# Shaping a nanobody against a HIRAN domain-containing protein

The starting design is a nanobody of 114 residues that sits against strands and loops of a HIRAN domain-containing protein from Gulosibacter macacae. All structures and changes in binding described here are computational predictions, not experimental observations.

Target sequence, which may be one domain of the protein: MLADSRVTRRRKKLDDLQVVDLSGLDTIRQKVKGVSFYLSVNERKHAVANSFMLVRDPRNEYDSNAVGVYSPEGRQVGHVSASRAVILAPEFDRIGADAYRVSGAPPNTEGSVVPFIDLPTAPAIRAFAAAWIAGDASGVAD

Starting nanobody: QVQLVETGGGLVQPGGSLRLSCTASGFTFSGYIMTWYRQAPGKQRELVAVITSSGSYTNYTDSVRGRFTISRDNTKNMVYLQMNSLKPEDTAVYYCNVFGSNSWGQGTQVTVSS

Here is the predicted structure of the unmutated complex.
Amino acid sequence: MLADSRVTRRRKKLDDLQVVDLSGLDTIRQKVKGVSFYLSVNERKHAVANSFMLVRDPRNEYDSNAVGVYSPEGRQVGHVSASRAVILAPEFDRIGADAYRVSGAPPNTEGSVVPFIDLPTAPAIRAFAAAWIAGDASGVAD
Amino acid sequence: QVQLVETGGGLVQPGGSLRLSCTASGFTFSGYIMTWYRQAPGKQRELVAVITSSGSYTNYTDSVRGRFTISRDNTKNMVYLQMNSLKPEDTAVYYCNVFGSNSWGQGTQVTVSS
């Protein structure tokens, strides 16, 4: 039975951002896109983060599936590639969190001049979102 | 050194409006998620609104959703909170902040009272 999209789910109270950790899922490592728009050469040289927050960017003028990539300190460092964003955005919208934490690597890792992010595979994020929705529906029945 | 200056608070009757402003300096403002918090007397500081670096994603605590609007102007290093349909329970000191930061300004007092 497909989950009913009209089932009302309680949003968690916003005492802080709701961050859902995806770092335990099966992933494929990808380069962050558009980094030069967000970080100077000097900032890239000093970047050390090995985890990132993914934040939906649904009002992006160029891509309604856009997903921004942020450092743990809340600095935007780029975007998820368009090809991966088309897979992830619908599932993130089903989950409805403010941000999604993933692992990754800073610039100058494996010869890259931009950071890496470890993005869930399509099967992994689809299974996670389905389980998330099922858990929220059970929580509402309490 | 991060510096945040909140302005625009005041005394207003229920149902009124105020626009808060936050001027930021000491960091690359346009690259950061910005937030508004509020703290009522005797209560813990609570998140009110969040806005991403470009302004394309915003979110709000349930009690203000539909009444408050967060926005930003990256050319002026400003973040704003438009507060409409104000209620007495909105009475608090309002603070802007960089996401995850321990650097707080003085805040601006909002008092909603008949």

Residues are numbered sequentially along each chain, not by an antibody scheme. Of the nanobody's three binding loops, CDR1 lies along target residues Gly74 to Gln76, making backbone hydrogen bonds there, and rests its Ile33 on target Tyr70. CDR2 forms hydrogen bonds with the target's Asp57, Arg59, Tyr70, Gln76 and Asp98. CDR3 places Phe99 against target Leu17 and Met53, while the framework meets the target around Asp15 and Asp16.

Each mutant changes the nanobody and is compared with the working design, meaning the best sequence so far.

## 1. Gly31Ser

Gly31Ser, in CDR1, is predicted to improve binding and enters the working design. Glycine makes a backbone hydrogen bond with target Gln76. Serine keeps that bond and also packs against target Arg75. The added contact may explain the gain, perhaps helped by serine's less flexible backbone.

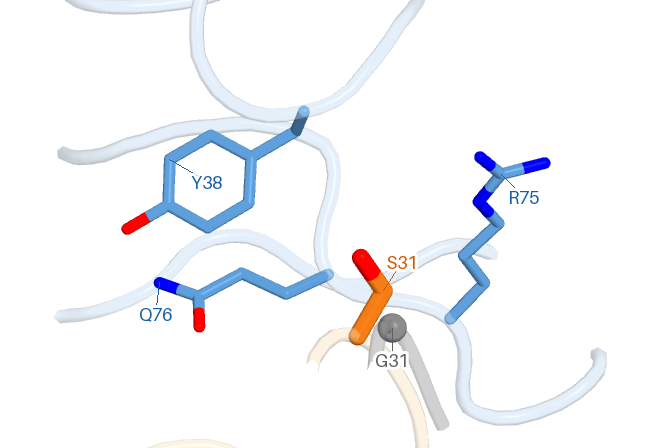
Gly31Ser is shown with the old residue in gray, the new side chain in orange, and target Tyr38, Arg75 and Gln76 in blue. Throughout, dashed lines are the polar contacts of just the one model drawn; only those that persist from model to model count as bonds in the text.

## 2. Thr58Ile

With Thr58Ile in CDR2, the mutant scores about level with the working design, so threonine stays. Threonine only grazes target Arg59, and isoleucine finds no lasting partner. Elsewhere, nanobody Leu47 gains contact with target Leu17, without evident benefit. The side chain at position 58 seems to contribute little.

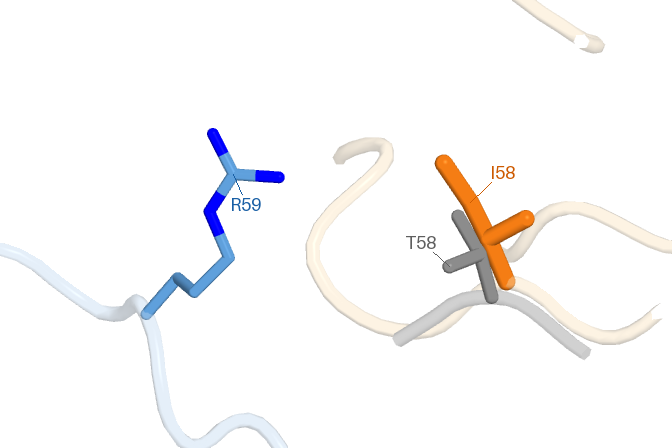
Thr58Ile is shown beside target Arg59.

## 3. Ile33Asn

The CDR1 mutant Ile33Asn scores far below the working design and is dropped. Isoleucine lies against target Tyr70 and Gly74, and its backbone bonds to that of Gly74. The mutant cannot be placed reliably on the target, so its contacts are unknown. A polar amide is probably a poor substitute for a hydrocarbon surface against the tyrosine ring.

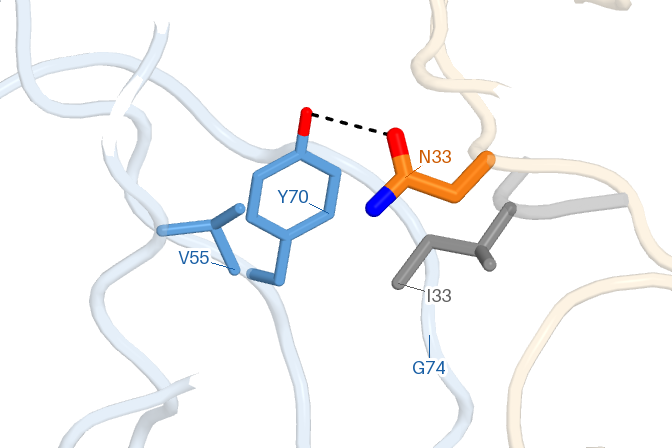
Ile33Asn appears with target Val55, Tyr70 and Gly74.

## 4. Ser56Glu

Ser56Glu, in CDR2, is predicted to impair binding and is not kept. Serine hydrogen-bonds to target Asp57, packs against Asp57 and Arg59, and bonds to Arg59 through its backbone. How the mutant would sit is uncertain. Glutamate is longer and would bring a negative charge near the target's aspartate, so crowding or repulsion could be responsible.

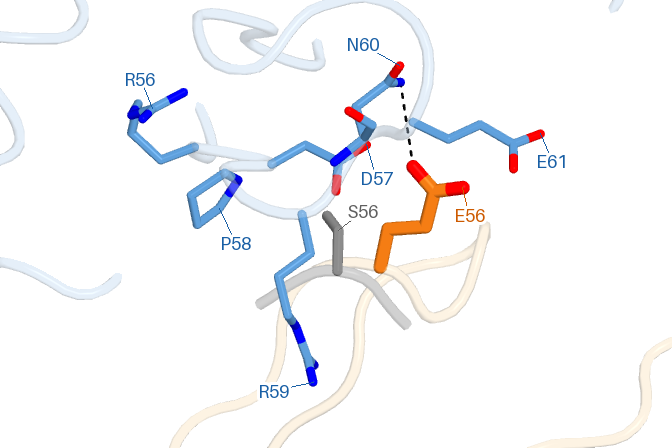
Ser56Glu is shown with the target stretch from Arg56 to Glu61.

## 5. Ser53Met

A large drop in predicted binding follows Ser53Met in CDR2, and serine is retained. Its hydroxyl hydrogen-bonds to target Tyr70 and Gln76. No dependable arrangement emerges for the mutant, but methionine has no hydroxyl and needs more room, which suggests a poor match for this polar spot.

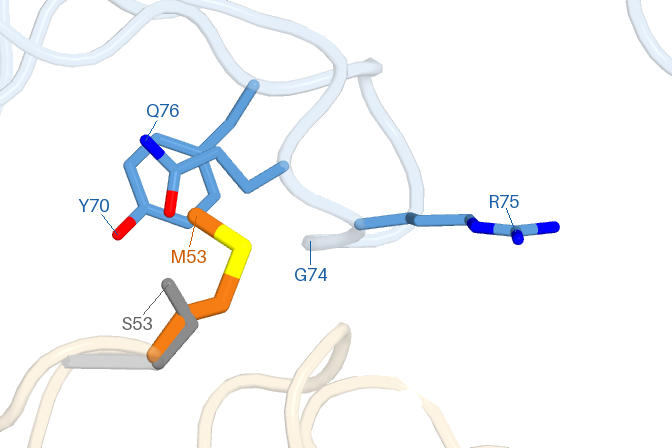
The Ser53Met mutant is laid onto the earlier design's pose, with target Tyr70, Gly74, Arg75 and Gln76.

## 6. Gly55Leu

Gly55Leu, also in CDR2, scores below the working design and is set aside. The glycine backbone hydrogen-bonds to target Arg59, while the mutant's placement is too uncertain to read. Glycine can adopt backbone angles that strain other residues, so leucine may disturb the loop shape that presents this bond.

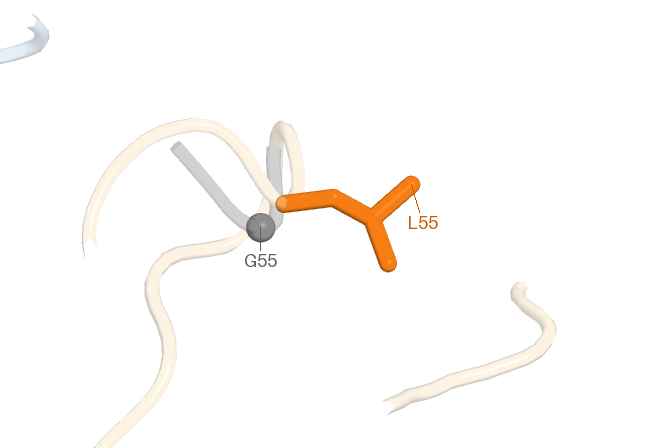
Gly55Leu is shown with no target residue close enough to be drawn.

## 7. Tyr57Met

The CDR2 mutation Tyr57Met is predicted to impair binding, so tyrosine stays. It packs against target Val55 and Asp98 and hydrogen-bonds to Asp98. The mutant yields no trustworthy complex. Methionine offers a nonpolar surface but lacks both the flat ring and the hydroxyl, and either loss could matter.

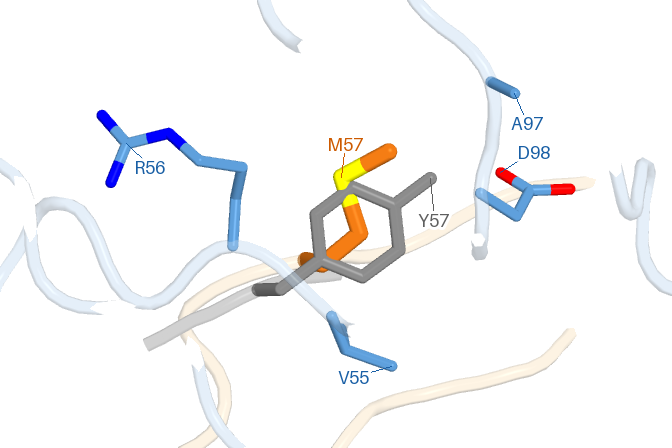
Tyr57Met appears among target Val55, Arg56, Ala97 and Asp98.

## 8. Thr52Asn

Thr52Asn, in CDR2, scores above the working design and is carried forward. Before this mutation, threonine rests against target Tyr70. Asparagine instead hydrogen-bonds to target Asp57. Its amide reaches farther than threonine's hydroxyl and is a good donor to a carboxylate, which plausibly explains the gain. New packing elsewhere may also help: nanobody Leu47 meets target Leu17, and nanobody Ser53 settles against target Tyr70.

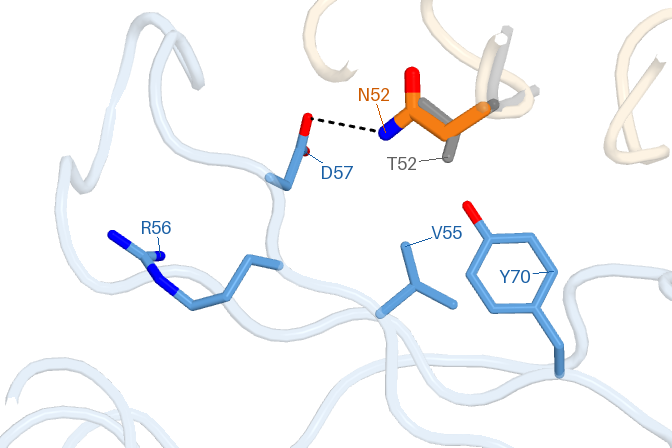
Thr52Asn is shown with target Val55, Arg56, Asp57 and Tyr70.

## 9. Ser53Pro

Ser53Pro is predicted to impair binding severely and is discarded. This CDR2 serine now packs against target Tyr70 as well as bonding to Tyr70 and Gln76. The mutant has no well-defined position on the target. Proline's side chain cannot make those hydrogen bonds, and its ring may also force an unsuitable bend on the loop.

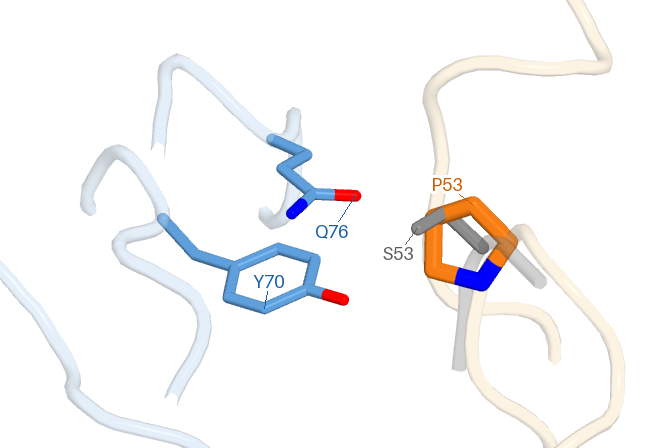
Ser53Pro is shown beside target Tyr70 and Gln76.

## 10. Ser56Gly

The CDR2 mutant Ser56Gly scores far above the working design and replaces it. Serine's hydrogen bond to target Asp57 disappears, along with its packing on Asp57 and Arg59. Glycine bonds backbone to backbone with Arg59, and the neighboring nanobody Tyr57 gains contact with target Pro58.

Removing the side chain probably lets the loop fit more closely against the target's main chain. That reading also suits the loss predicted with the bulkier glutamate. A side chain can make a hydrogen bond and still be worth giving up.

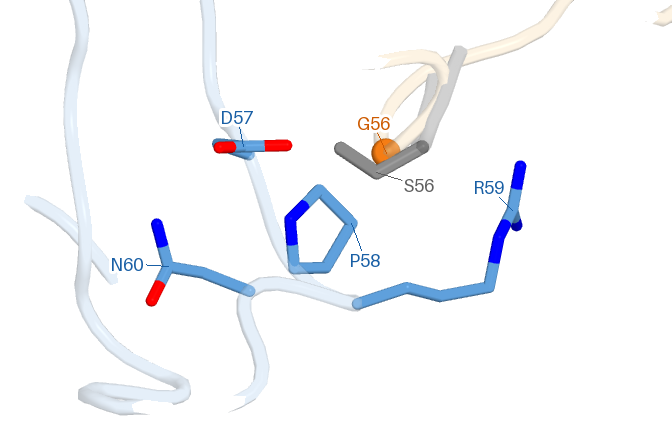
Ser56Gly appears with target Asp57, Pro58, Arg59 and Asn60.

## 11. Thr58Tyr

Thr58Tyr leaves predicted binding essentially unchanged and is not adopted. In the current working design, this CDR2 threonine hydrogen-bonds to target Arg59. Tyrosine does so too and adds packing against it. Meanwhile, nanobody Gly56 gains a backbone bond to Arg59 and nanobody Gly55 loses one. Contacts around the arginine seem to be rearranged without net benefit, and, as with isoleucine, the position appears tolerant.

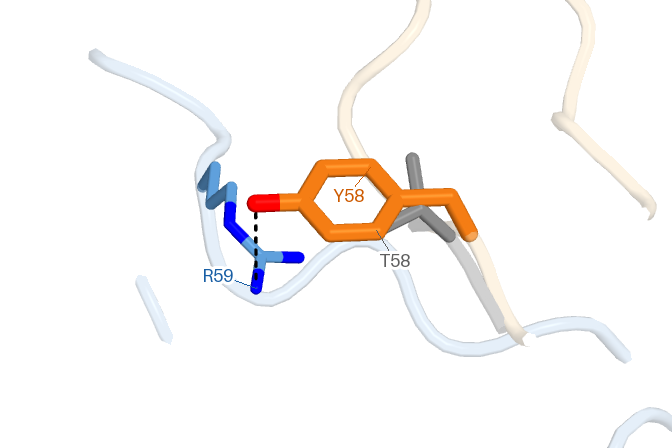
Thr58Tyr is shown next to target Arg59.

## 12. Ser54Gln

With Ser54Gln in CDR2, the mutant scores below the working design, which keeps its serine. Serine hydrogen-bonds to target Asp57, whereas glutamine only brushes target Asp57 and Gln76. A new backbone bond from nanobody Ser53 to target Tyr70 does not make up the difference. Glutamine is also polar, but its length probably puts the donor group in the wrong place.

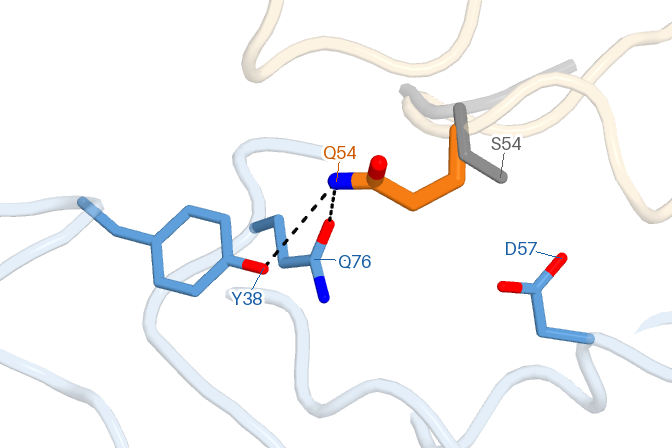
Ser54Gln appears with target Tyr38, Asp57 and Gln76.

## 13. Asn59His

Asn59His, in CDR2, is predicted to impair binding and is left out. Both asparagine and histidine hydrogen-bond to target Asp98 and pack against it, so the contacts do not explain the loss.

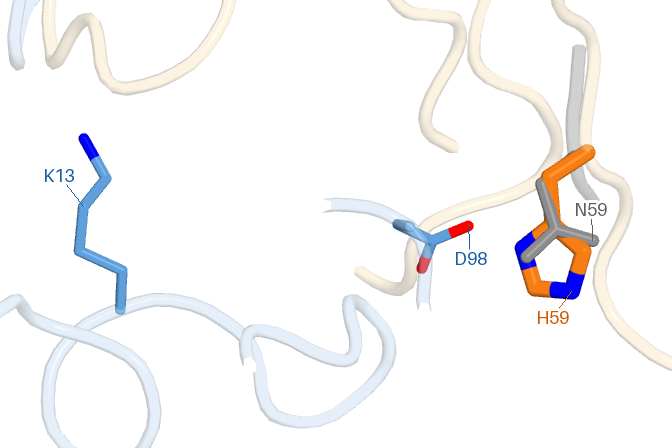
Asn59His is shown with target Lys13 and Asp98.

## 14. Ser54Ala

The CDR2 mutant Ser54Ala scores below the working design and is not kept. Alanine removes the hydroxyl that bonds to target Asp57, leaving only a faint contact. Since both a longer polar residue and a small nonpolar one lose this bond and fare worse, the position seems to need a donor with a short reach.

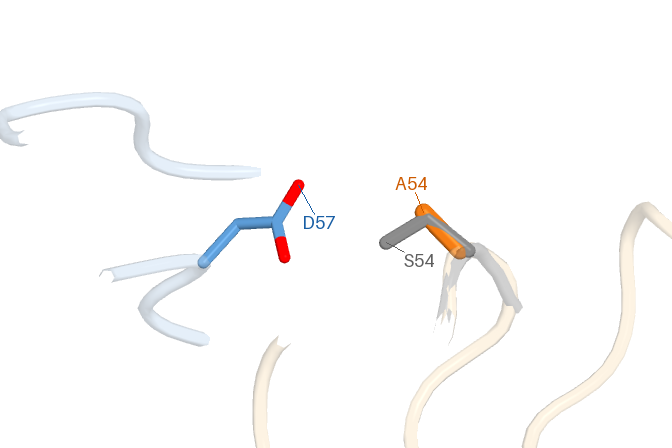
Ser54Ala is shown beside target Asp57.

## 15. Ser53Phe

Ser53Phe puts the mutant far below the working design, and serine again stays. Phenylalanine cannot replace the hydrogen bonds this CDR2 residue makes to target Tyr70 and Gln76. An aromatic ring might seem a natural partner for the tyrosine, yet no convincing bound arrangement is found. As with methionine and proline, the missing hydroxyl is a likely cause, here perhaps compounded by bulk.

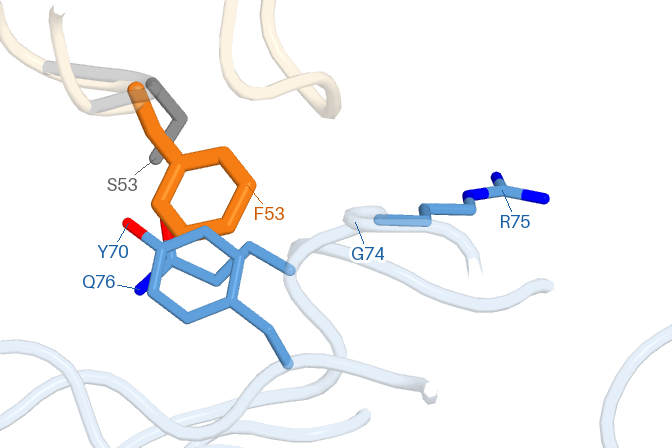
The Ser53Phe mutant is laid onto the earlier design's pose, near target Tyr70, Gly74, Arg75 and Gln76.

## 16. Ile33Met

In CDR1, Ile33Met is predicted to impair binding and is dropped. Methionine preserves isoleucine's packing on target Tyr70 and its backbone bond with target Gly74, and it also reaches target Val55. Nanobody Ser53 gains a backbone bond to Tyr70 as well. These contacts do not account for the decline, although holding a flexible methionine in place may cost more than it returns. Together with the larger loss for asparagine, this suggests a preference for a compact, branched hydrophobic side chain.

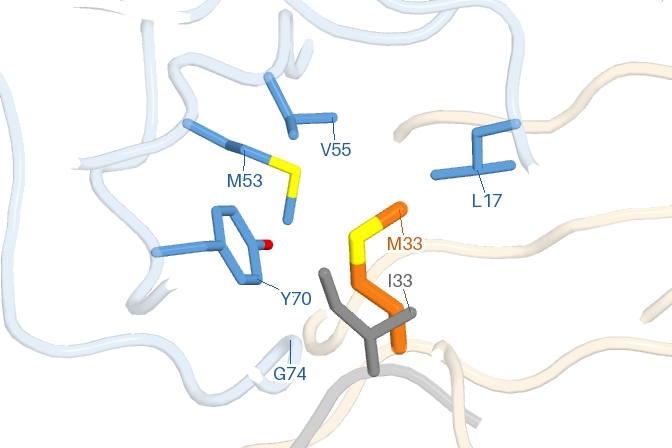
Ile33Met appears among target Leu17, Met53, Val55, Tyr70 and Gly74.

## 17. Phe99Glu

Phe99Glu, in CDR3, scores far below the working design and is discarded. Phenylalanine covers target Leu17 and Met53, whereas glutamate leaves both and touches target Gly74. Nanobody Leu47 also loses contact with Leu17, although nanobody Ser53 gains a backbone bond to target Tyr70. The likely problem is that a charged carboxylate cannot stand in for an aromatic ring on this hydrophobic patch.

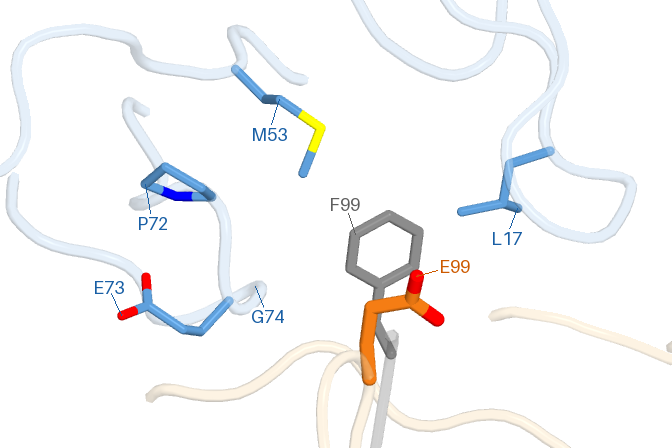
Phe99Glu is shown with target Leu17, Met53, Pro72, Glu73 and Gly74.

## 18. Ser53Pro

Ser53Pro, now made in the working design that carries Gly56, is predicted to impair binding greatly and is not kept. This time the mutant's contacts can be read: proline still packs against target Tyr70, but serine's hydrogen bonds to target Tyr70 and Gln76 are gone. That supports the inference that packing alone is not enough at this CDR2 position.

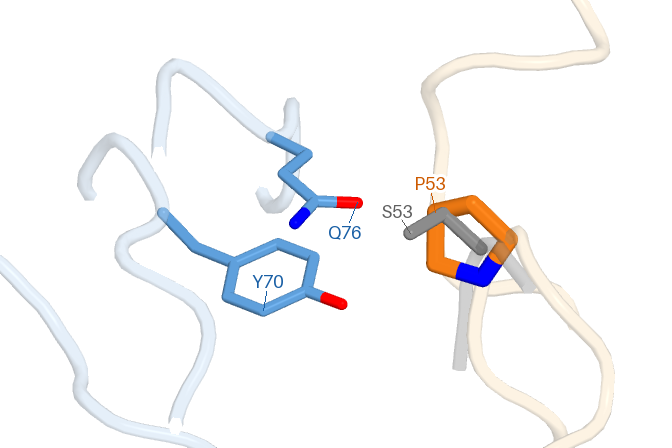
Ser53Pro appears with target Tyr70 and Gln76.

## The resulting design

The best design carries Gly31Ser, Thr52Asn and Ser56Gly. It scores far above the starting nanobody, and its interface is predicted with confidence.

Final sequence: QVQLVETGGGLVQPGGSLRLSCTASGFTFSSYIMTWYRQAPGKQRELVAVINSSGGYTNYTDSVRGRFTISRDNTKNMVYLQMNSLKPEDTAVYYCNVFGSNSWGQGTQVTVSS

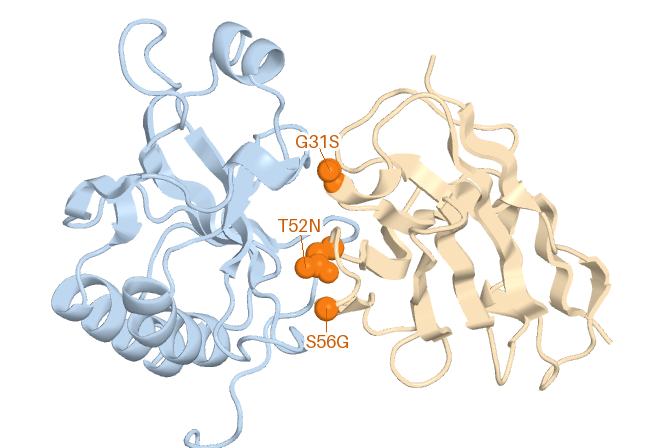
The whole final complex is shown with the target in pale blue, the nanobody in pale orange, and the side chains that differ from the start as orange spheres.

## What this target wants from a binder

The predictions favor a CDR2 loop of small, well-placed residues. Nanobody Asn52 hydrogen-bonds to target Asp57 and, in the final complex, Tyr70. Nanobody Ser53 engages target Tyr70 and Gln76, and nanobody Ser54 engages Asp57. Glycine is favored at nanobody positions 55 and 56, where the backbone itself bonds to target Arg59. Farther along, nanobody Tyr57 supplies a ring and a hydroxyl for the surface formed by target Val55, Pro58 and Asp98, and nanobody Asn59 is preferred to histidine beside Asp98. Position 58 accepts isoleucine or tyrosine without predicted gain.

Around this polar center, the predictions favor hydrophobic packing, with nanobody Ile33 on target Tyr70 and nanobody Phe99 on target Leu17 and Met53. Serine at nanobody position 31 is preferred to glycine and preserves the backbone pairing with target Gln76.

The largest predicted losses come from replacing nanobody Ser53 with a nonpolar residue, or from putting a polar or charged side chain in place of Ile33 or Phe99. The predictions also argue against bulky side chains at nanobody positions 54 to 56, and against giving up the Ser54 hydroxyl.